This site on a DUF370 domain-containing protein poses a mixed chemical problem: leucines and isoleucines lie among charged side chains and exposed backbone. A binder must cover the greasy patches without stranding their polar neighbours.

Target sequence: MAMYVNIGADIVMSAKNIIGVFDLDLLSAESVQPTNLKLLKMYEDSGFLHIIGDKIPRMAVLTLTGVWLSPLSPETLRQRLEKS

Starting nanobody: QVQLQESGGGLVQPGGSLRLSCIASGRLSSIRVIGWFRQVPGKERTFVSGIHLGIDLTYYVNSVKGRFTISRDRAKNTVYLQMNSLKPEDTAVYYCAAYDAAVTVVYWGQGTQVTVSS

Computed backbone of the complex, before any changes:
């Protein structure tokens, strides 16, 4: 498993910091665990929700210090983490 | 199909405000994001702000954060972009965009000109 991963554009982070990955194409209030939705909304309200690049985000990467919205797909991130 | 109609553009002085509107019609059930892009002559369209309709998450590029507010009126299928503290750098054609996750395409409006000039 890669120790560091590019999550879009020039943003590289330690794989250890990633708590969760959400597919924004599929995500809904009905399908997301309530604690994860609360955390995403908290980061939105507090200014720790970051957009990577200049395209519509398809993936949200959740960490303890914020959430990054990336145009990459969750499948692409998974492949990068596996060094396939 | 999805149709998008923008309105609300115009000429304002630096520090001024405008509110853009985007009315969406057609088959909206698989639309995941409605938002705004902007384009200056000679450059590609760049993302400004969006609403993720599945969880009502709003997001903004850093250059507009704190100055622009995106919102929606579900009953009217309308998305608004409130633009405050406008700067000359905000001058662009603003396009409404709707992302259809079922077919992975983006639908575009015709654009509305915003000009910030003293």
């Amino acid at each position: 498993m890669a120790m560091y991963v590019n999550i879009g554009a020039d943003i590289v982070m330690s794989a250890k910091n990633i708590i969760g990955v959400f597919d924004l194409d599929l995500l809904s209030a009905e399908s997301v665990q309530p604690t994860n939705l609360k955390l995403l909304k908290m980061y939105e309200d507090s200014g720790f929700l970051h957009i990577i690049g200049d395209k519509i985000p398809r993936m949200a990467v959740l960490t303890l210090t914020g959430v990054w919205l990336s145009p990459l797909s969750p499948e692409t991130l998974r492949q990068r983490l596996e060094k396939s | 199909q999805v149709q998008l109609q923008e309105s609300g553009g115009g000429l304002v002085q630096p520090g001024g405000s405008l509110r853009l509107s985007c009315i969406a019609s057609g088959r909206l059930s698989s639309i995941r994001v409605i938002g705004w892009f902007r384009q200056v002559p000679g450059k590609e369209r760049t993302f400004v702000s969006g609403i993720h309709l599945g969880i009502d998450l709003t997001y903004y590029v850093n250059s507009v954060k704190g100055r622009f507010t995106i919102s929606r009126d579900r009953a009217k299928n309308t998305v608004y972009l409130q633009m405050n503290s406008l700067k000359p750098e905000d001058t662009a054609v603003y396009y409404c965009a709707a992302y259809d996750a079922a077919v992975t395409v983006v639908y575009w409006g015709q654009g509305t000109q915003v000009t910030v000039s003293s």

All structures and binding outcomes here are computed, not measured. Numbering runs sequentially along each chain, without an antibody scheme. Substituted residues are the binder's, and the residues they touch are the target's.

## Variant 1

Gly54 in CDR2 shares a backbone hydrogen bond with target Ala29; Val103 in CDR3 has no lasting contact. Does changing Gly54 to Leu and Val103 to Arg strengthen predicted binding?

Prediction: No, it weakens. Leu54 touches target Leu27, Ser28, Ala29 and Val32 but loses the hydrogen bond, suggesting that its bulk displaces the loop.

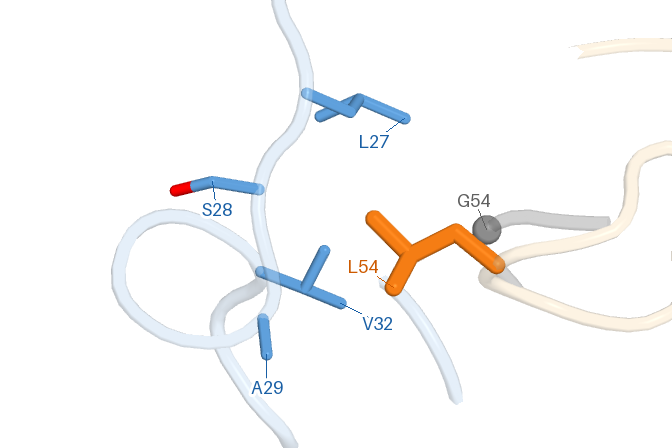
Gly54 to Leu beside target Leu27 and Ala29, with old residues gray, new orange and target blue. Dashes in these pictures mark polar contacts in a single prediction; only those that persist from model to model count as bonds in the text.

## Variant 2

Val33 touches target Ile56, Leu57 meets Glu44 and Leu49, Tyr59 covers Ile51, Pro57 and Leu69, and Ala101 meets Asp25. Do Val33 to Ile, Leu57 to Asp, Tyr59 to Asn and Ala101 to Thr make a better or worse predicted binder?

Prediction: A far worse one, with no reliable pose. Aspartate beside target Glu44 may contribute through repulsion.

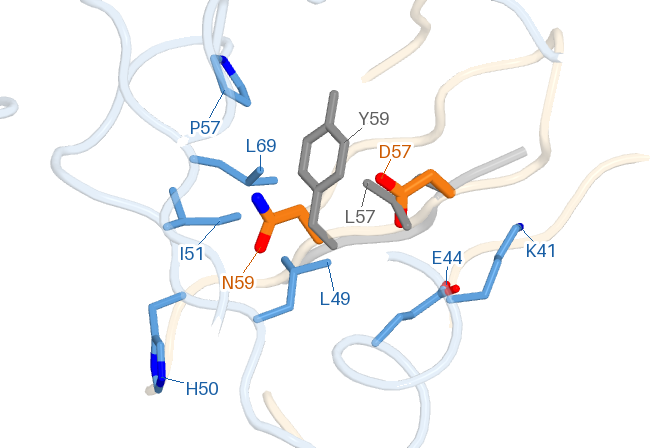
Tyr59 to Asn and Leu57 to Asp, overlaid on the earlier pose near target Glu44 and Ile51.

## Variant 3

Is predicted binding lost with Leu57 to Met and Tyr59 to Ile, at those same CDR2 positions facing target Leu49 and Ile51?

Prediction: No, it is gained, and this becomes the running best. Met57 keeps leucine's contacts and adds target Leu69. Ile59 touches only Leu69, while binder Val61 picks up Ile51. Flexible methionine may fit this hydrophobic patch better, though the substitutions share the credit.

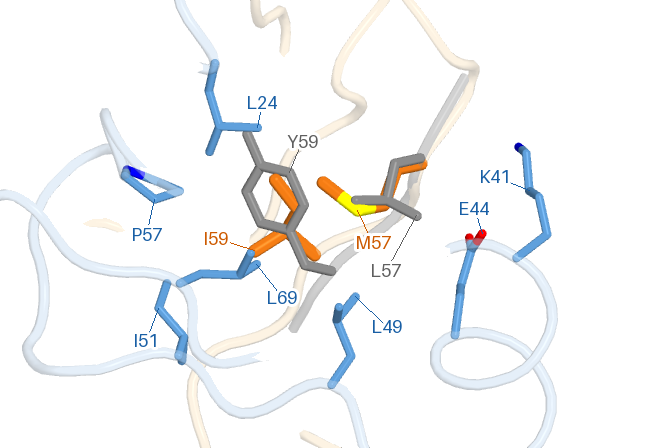
Leu57 to Met and Tyr59 to Ile beside target Leu49 and Leu69.

## Variant 4

Arg32 in CDR1 hydrogen-bonds to the backbone of target Asp25 and Leu26; Tyr99 in CDR3 bonds to target Asp25 and Arg58. Should I expect Arg32 to Gln and Tyr99 to Phe to boost binding?

Prediction: No, expect a steep decline. The binder's placement is uncertain, perhaps partly because phenylalanine lacks tyrosine's hydrogen-bonding hydroxyl.

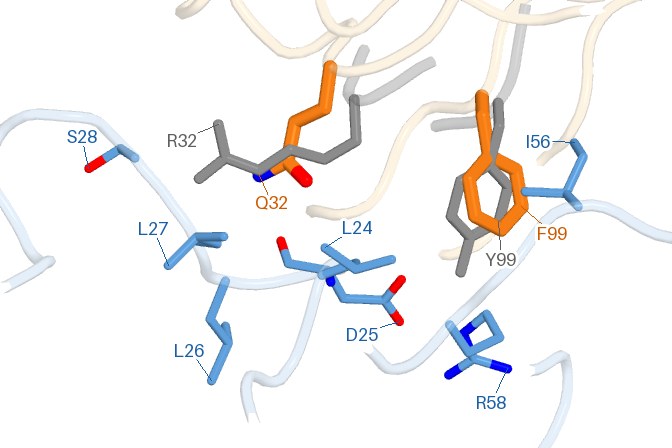
Tyr99 to Phe and Arg32 to Gln, overlaid near target Asp25.

## Variant 5

Binder Ile55 lies against Leu27, Ser28 and Leu37, Gly54 bonds to Ala29, and Tyr99 and Ala101 meet Asp25. How does modelled binding shift with Gly54 to Asn, Ile55 to Val, Tyr99 to Trp and Ala101 to Arg?

Prediction: Sharply downward, without a dependable structure. Three enlarged side chains may crowd the target loop.

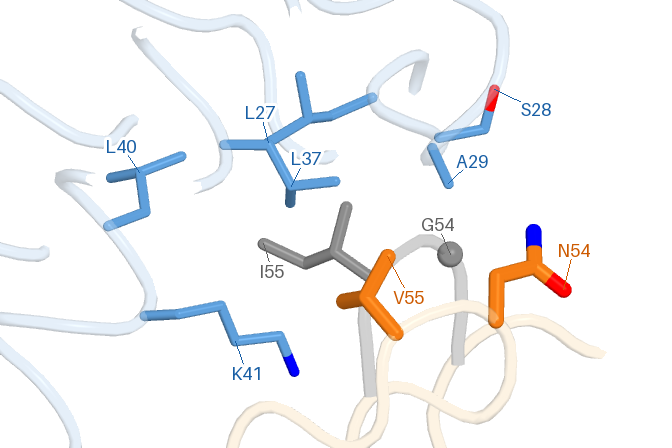
Ile55 to Val and Gly54 to Asn, overlaid near target Ala29 and Leu37.

## Variant 6

Binder Arg32 bonds to Asp25, Thr58 bonds to Glu44, and Ile55 and Met57 cover target leucines. Do Arg32 to Glu, Ile55 to Thr, Met57 to Phe and Thr58 to Arg strengthen the predicted hold?

Prediction: No, it gets much weaker, and no trustworthy pose emerges. An acid near target Asp25 and poorer hydrophobic packing are possible causes.

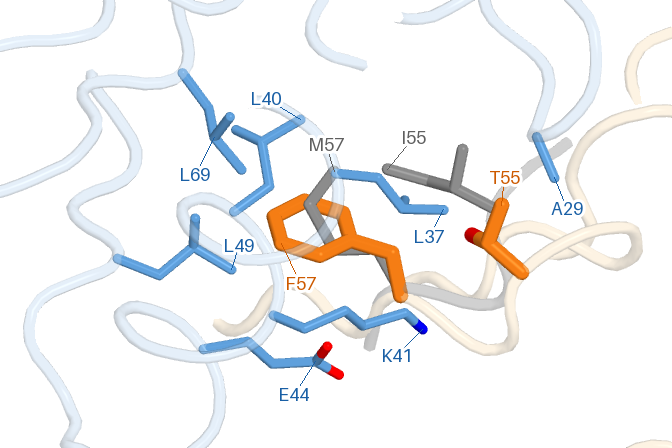
Met57 to Phe and Ile55 to Thr, overlaid near target Leu37 and Leu49.

## Variant 7

His52 in CDR2 bonds to target Leu24's backbone and touches Leu27; Asp56 bonds through its backbone to Lys41. Do His52 to Ser and Asp56 to Ile improve or worsen the modelled binder?

Prediction: They worsen it greatly, leaving its position unresolved. Serine is probably too short to replace histidine's contacts, though its effect is not isolated.

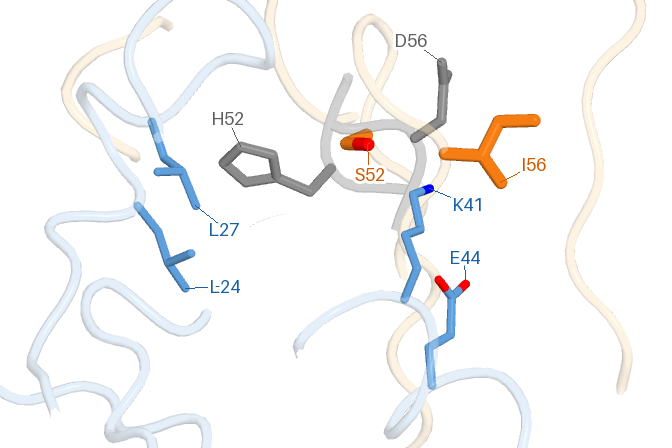
His52 to Ser and Asp56 to Ile, overlaid near target Leu24 and Lys41.

## Variant 8

Binder Asp56 meets Lys41, Met57 reaches Leu69, Ala101 touches Asp25, and Val105 has no consistent partner. Is computed binding lost with Asp56 to Gly, Met57 to Leu, Ala101 to Gly and Val105 to Ile?

Prediction: Yes, it declines. Both glycines only graze the target, and Leu57 misses Leu69. Thinner packing and floppier loops may be responsible.

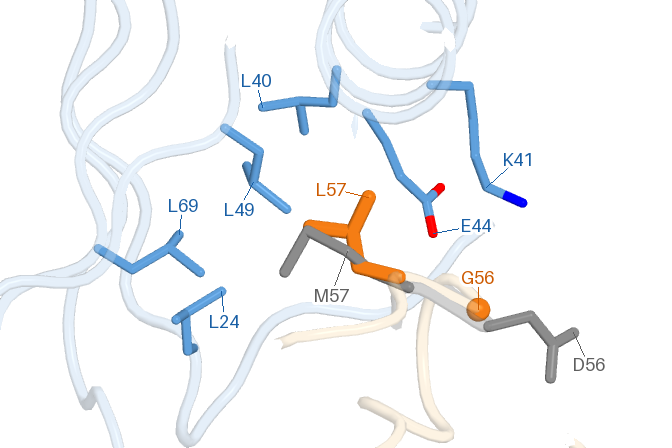
Met57 to Leu and Asp56 to Gly beside target Lys41 and Leu69.

## Variant 9

Met57 rests on target Glu44, Leu49 and Leu69, and Tyr99 on target Asp25, Ile56 and Arg58. Should I expect Met57 to Arg and Tyr99 to Arg to boost binding?

Prediction: No, expect a large drop, with no convincing pose. A charge among the leucines facing position 57 is plausibly costly.

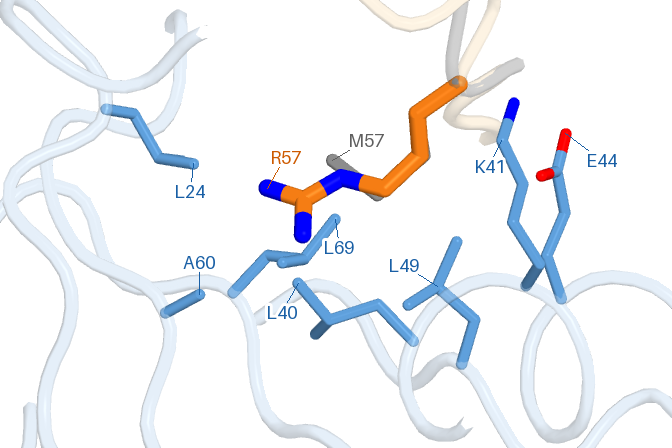
Met57 to Arg, overlaid near target Leu49 and Leu69.

## Variant 10

Arg32 and Tyr99 both hydrogen-bond to target Asp25, while Val105 lacks a regular contact. How does predicted binding shift with Arg32 to Thr, Tyr99 to Arg and Val105 to Leu?

Prediction: Upward, giving a new running best. Thr32 still touches Asp25, and Leu105 remains unengaged. Arg99 forms a salt bridge with Asp25, which may outweigh repulsion from nearby target Arg58. This points to Arg57 as the likelier problem in the previous variant.

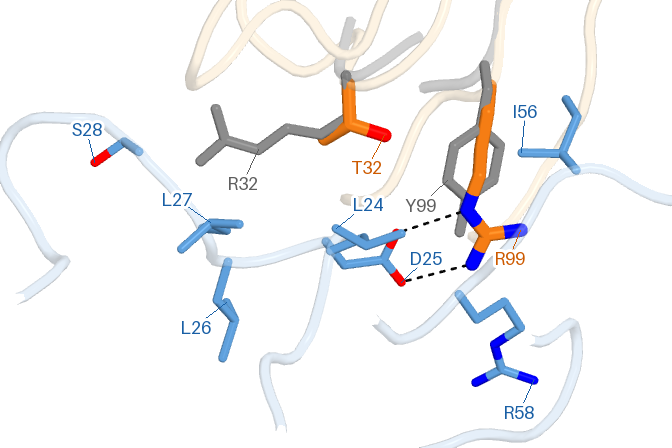
Tyr99 to Arg and Arg32 to Thr beside target Asp25 and Arg58.

## Variant 11

Thr32 and Arg99 now engage target Asp25, and Asp56 bonds to Lys41. Do Thr32 to Arg, Asp56 to Lys and Arg99 to His strengthen modelled binding?

Prediction: No, it becomes far weaker. Arg32 regains a hydrogen bond and Lys56 keeps the backbone one, but the salt bridge disappears and binder Phe47 loses packing against Asp54 and Ile56. Those losses probably dominate.

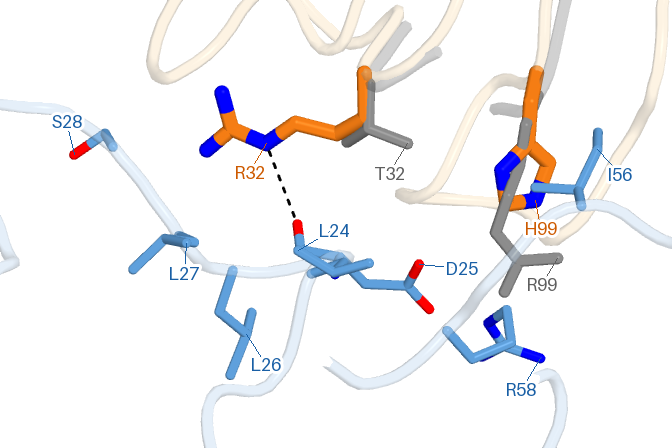
Arg99 to His and Thr32 to Arg beside target Asp25 and Ile56.

## Variant 12

His52 and Ile55 cover target Leu27, Thr58 bonds to Glu44, and Arg99 pairs with Asp25. Do His52 to Lys, Ile55 to Phe, Thr58 to Val and Arg99 to Lys make a better or worse predicted binder?

Prediction: A much worse one. With four contact residues changed and no credible pose, the cause cannot be assigned.

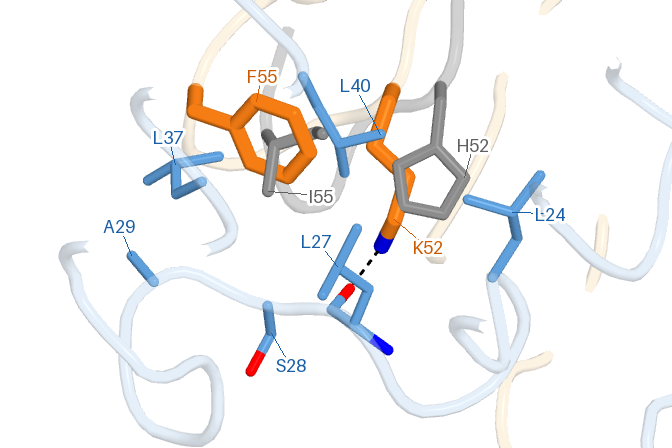
Ile55 to Phe and His52 to Lys beside target Leu24 and Leu27.

## Variant 13

Thr58 bonds to target Glu44 through both backbone and hydroxyl; Ala101 touches Asp25. Is predicted binding lost with Thr58 to Ile and Ala101 to Asn?

Prediction: Yes, it declines. Asn101 gains a bond to Asp25's backbone, but Ile58 keeps only its backbone bond, and binder Lys65 releases Leu49. Target Glu44 seems to prefer a polar partner.

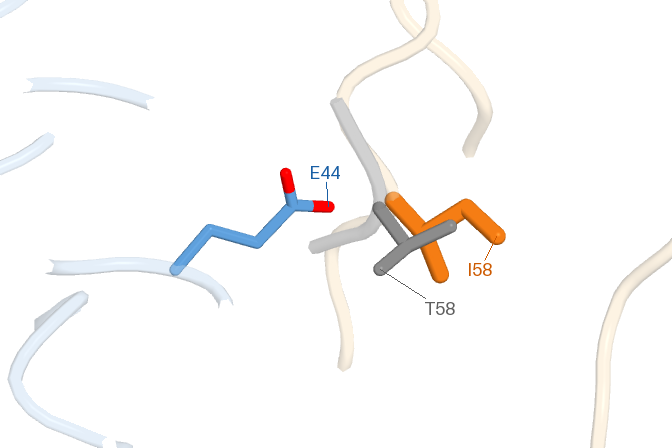
Thr58 to Ile beside target Glu44.

## Variant 14

Asp56 and Thr58 bond to target Lys41 and Glu44 respectively. In CDR3, Thr104 has no stable partner and Val106 brushes Ile56. Should I expect Asp56 to Glu, Thr58 to Arg, Thr104 to Glu and Val106 to Ile to boost binding?

Prediction: Yes, a boost is likely, and all four enter the running best. Arg58 forms salt bridges with target Glu44 and Asp45, and Ile106 settles against Ile56; both plausibly help. Glu56 keeps the backbone bond, and Glu104 finds no steady partner.

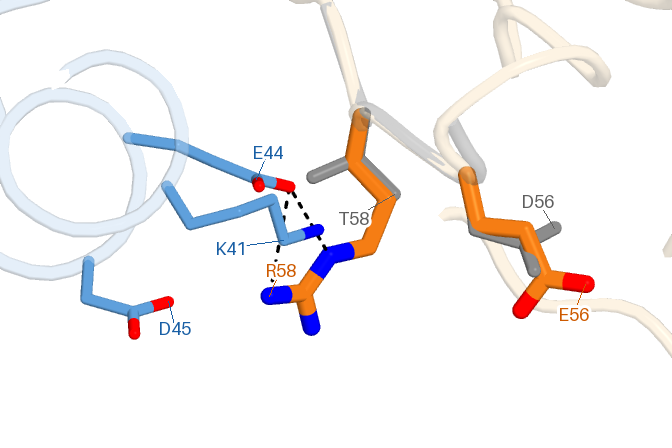
Thr58 to Arg and Asp56 to Glu beside target Lys41, Glu44 and Asp45.

## Variant 15

Ile55 nestles among target Leu27, Leu37 and Leu40, Met57 reaches Leu69, and Ala101 meets Asp25. How does computed binding shift with Ile55 to Asn, Met57 to Leu and Ala101 to Pro?

Prediction: Far downward. Pro101 retains its contact, but Asn55 only skims the leucines, Leu57 trades Leu69 for Leu40, and binder Gly54 loses its bond. A polar amide probably suits this greasy patch poorly.

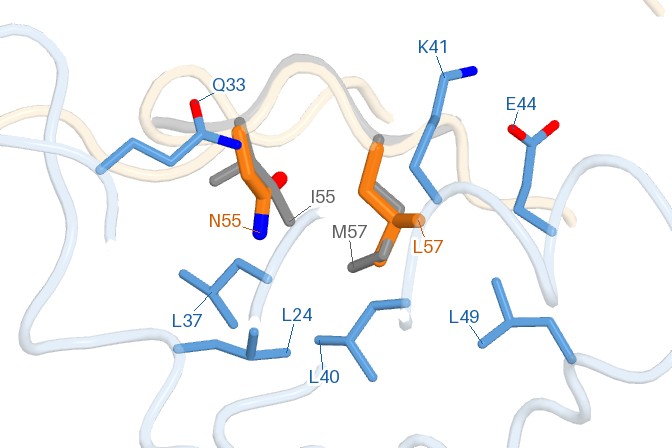
Met57 to Leu and Ile55 to Asn beside target Leu37 and Leu40.

## Variant 16

Binder Thr32 touches Asp25, Gly54 bonds to Ala29, Glu56 bonds to Lys41, and Arg58 pairs with Glu44 and Asp45. Do Thr32 to Met, Gly54 to Leu, Glu56 to Gln and Arg58 to Lys strengthen the predicted hold?

Prediction: No, it weakens greatly. Met32 and Leu54 add packing, but the Ala29 bond and both salt bridges vanish. Keeping a positive charge apparently does not guarantee pairing.

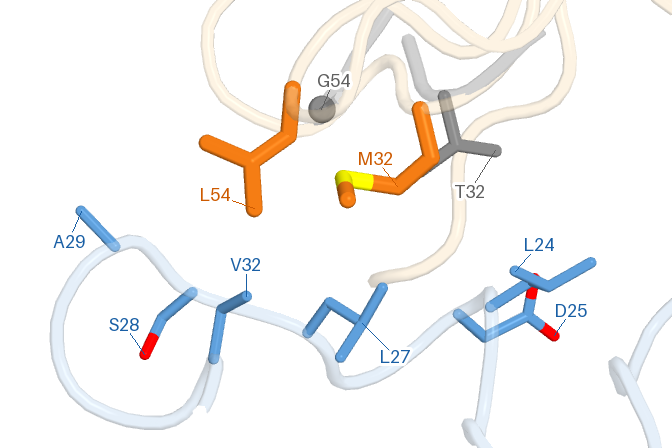
Gly54 to Leu and Thr32 to Met beside target Leu27 and Ala29.

## Variant 17

Gly54 bonds to target Ala29, Met57 covers Leu49 and Leu69, and Arg99 pairs with Asp25. Do Gly54 to Lys, Met57 to Asn and Arg99 to Glu make a better or worse modelled binder?

Prediction: A far worse one, without a settled pose. Glu99 may repel Asp25 while the other substitutions disturb CDR2's fit.

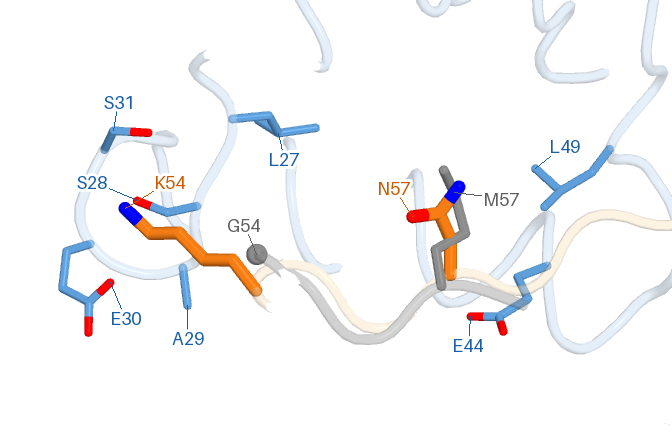
Met57 to Asn and Gly54 to Lys, overlaid near target Ala29 and Leu49.

## What does this target want?

Variant 14, which also carries the substitutions of variants 3 and 10, is the overall best and is predicted to bind far better than the start.

Final sequence: QVQLQESGGGLVQPGGSLRLSCIASGRLSSITVIGWFRQVPGKERTFVSGIHLGIEMRIYVNSVKGRFTISRDRAKNTVYLQMNSLKPEDTAVYYCAARDAAVELIYWGQGTQVTVSS

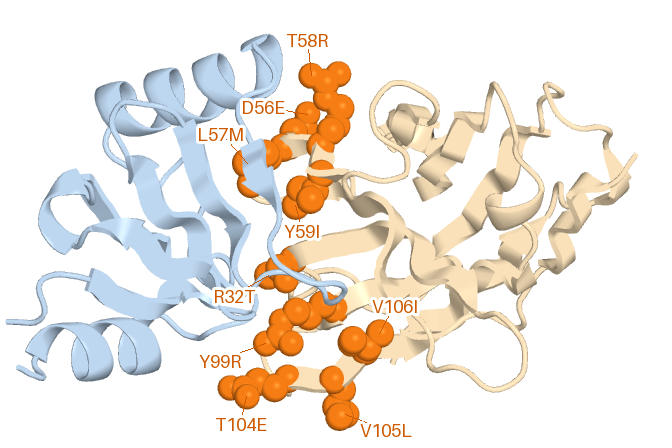
The final complex, target pale blue and binder pale orange, with changed side chains as orange spheres.

The predictions favor hydrophobic packing flanked by salt bridges, though substitutions come in groups, so individual roles are inferred. In CDR2, Ile55, Met57 and Ile59 cover target leucines, while His52 and Gly54 bond to target backbone. Framework Phe37 and Phe47 join Ile106 around target Ile56. Binder Arg58 pairs with Glu44 and Asp45, and Arg99 with Asp25.

They disfavor bulk at binder position 54, polar side chains at 55 and 57, replacing His52, acids facing target Asp25, and giving up either arginine's salt bridges.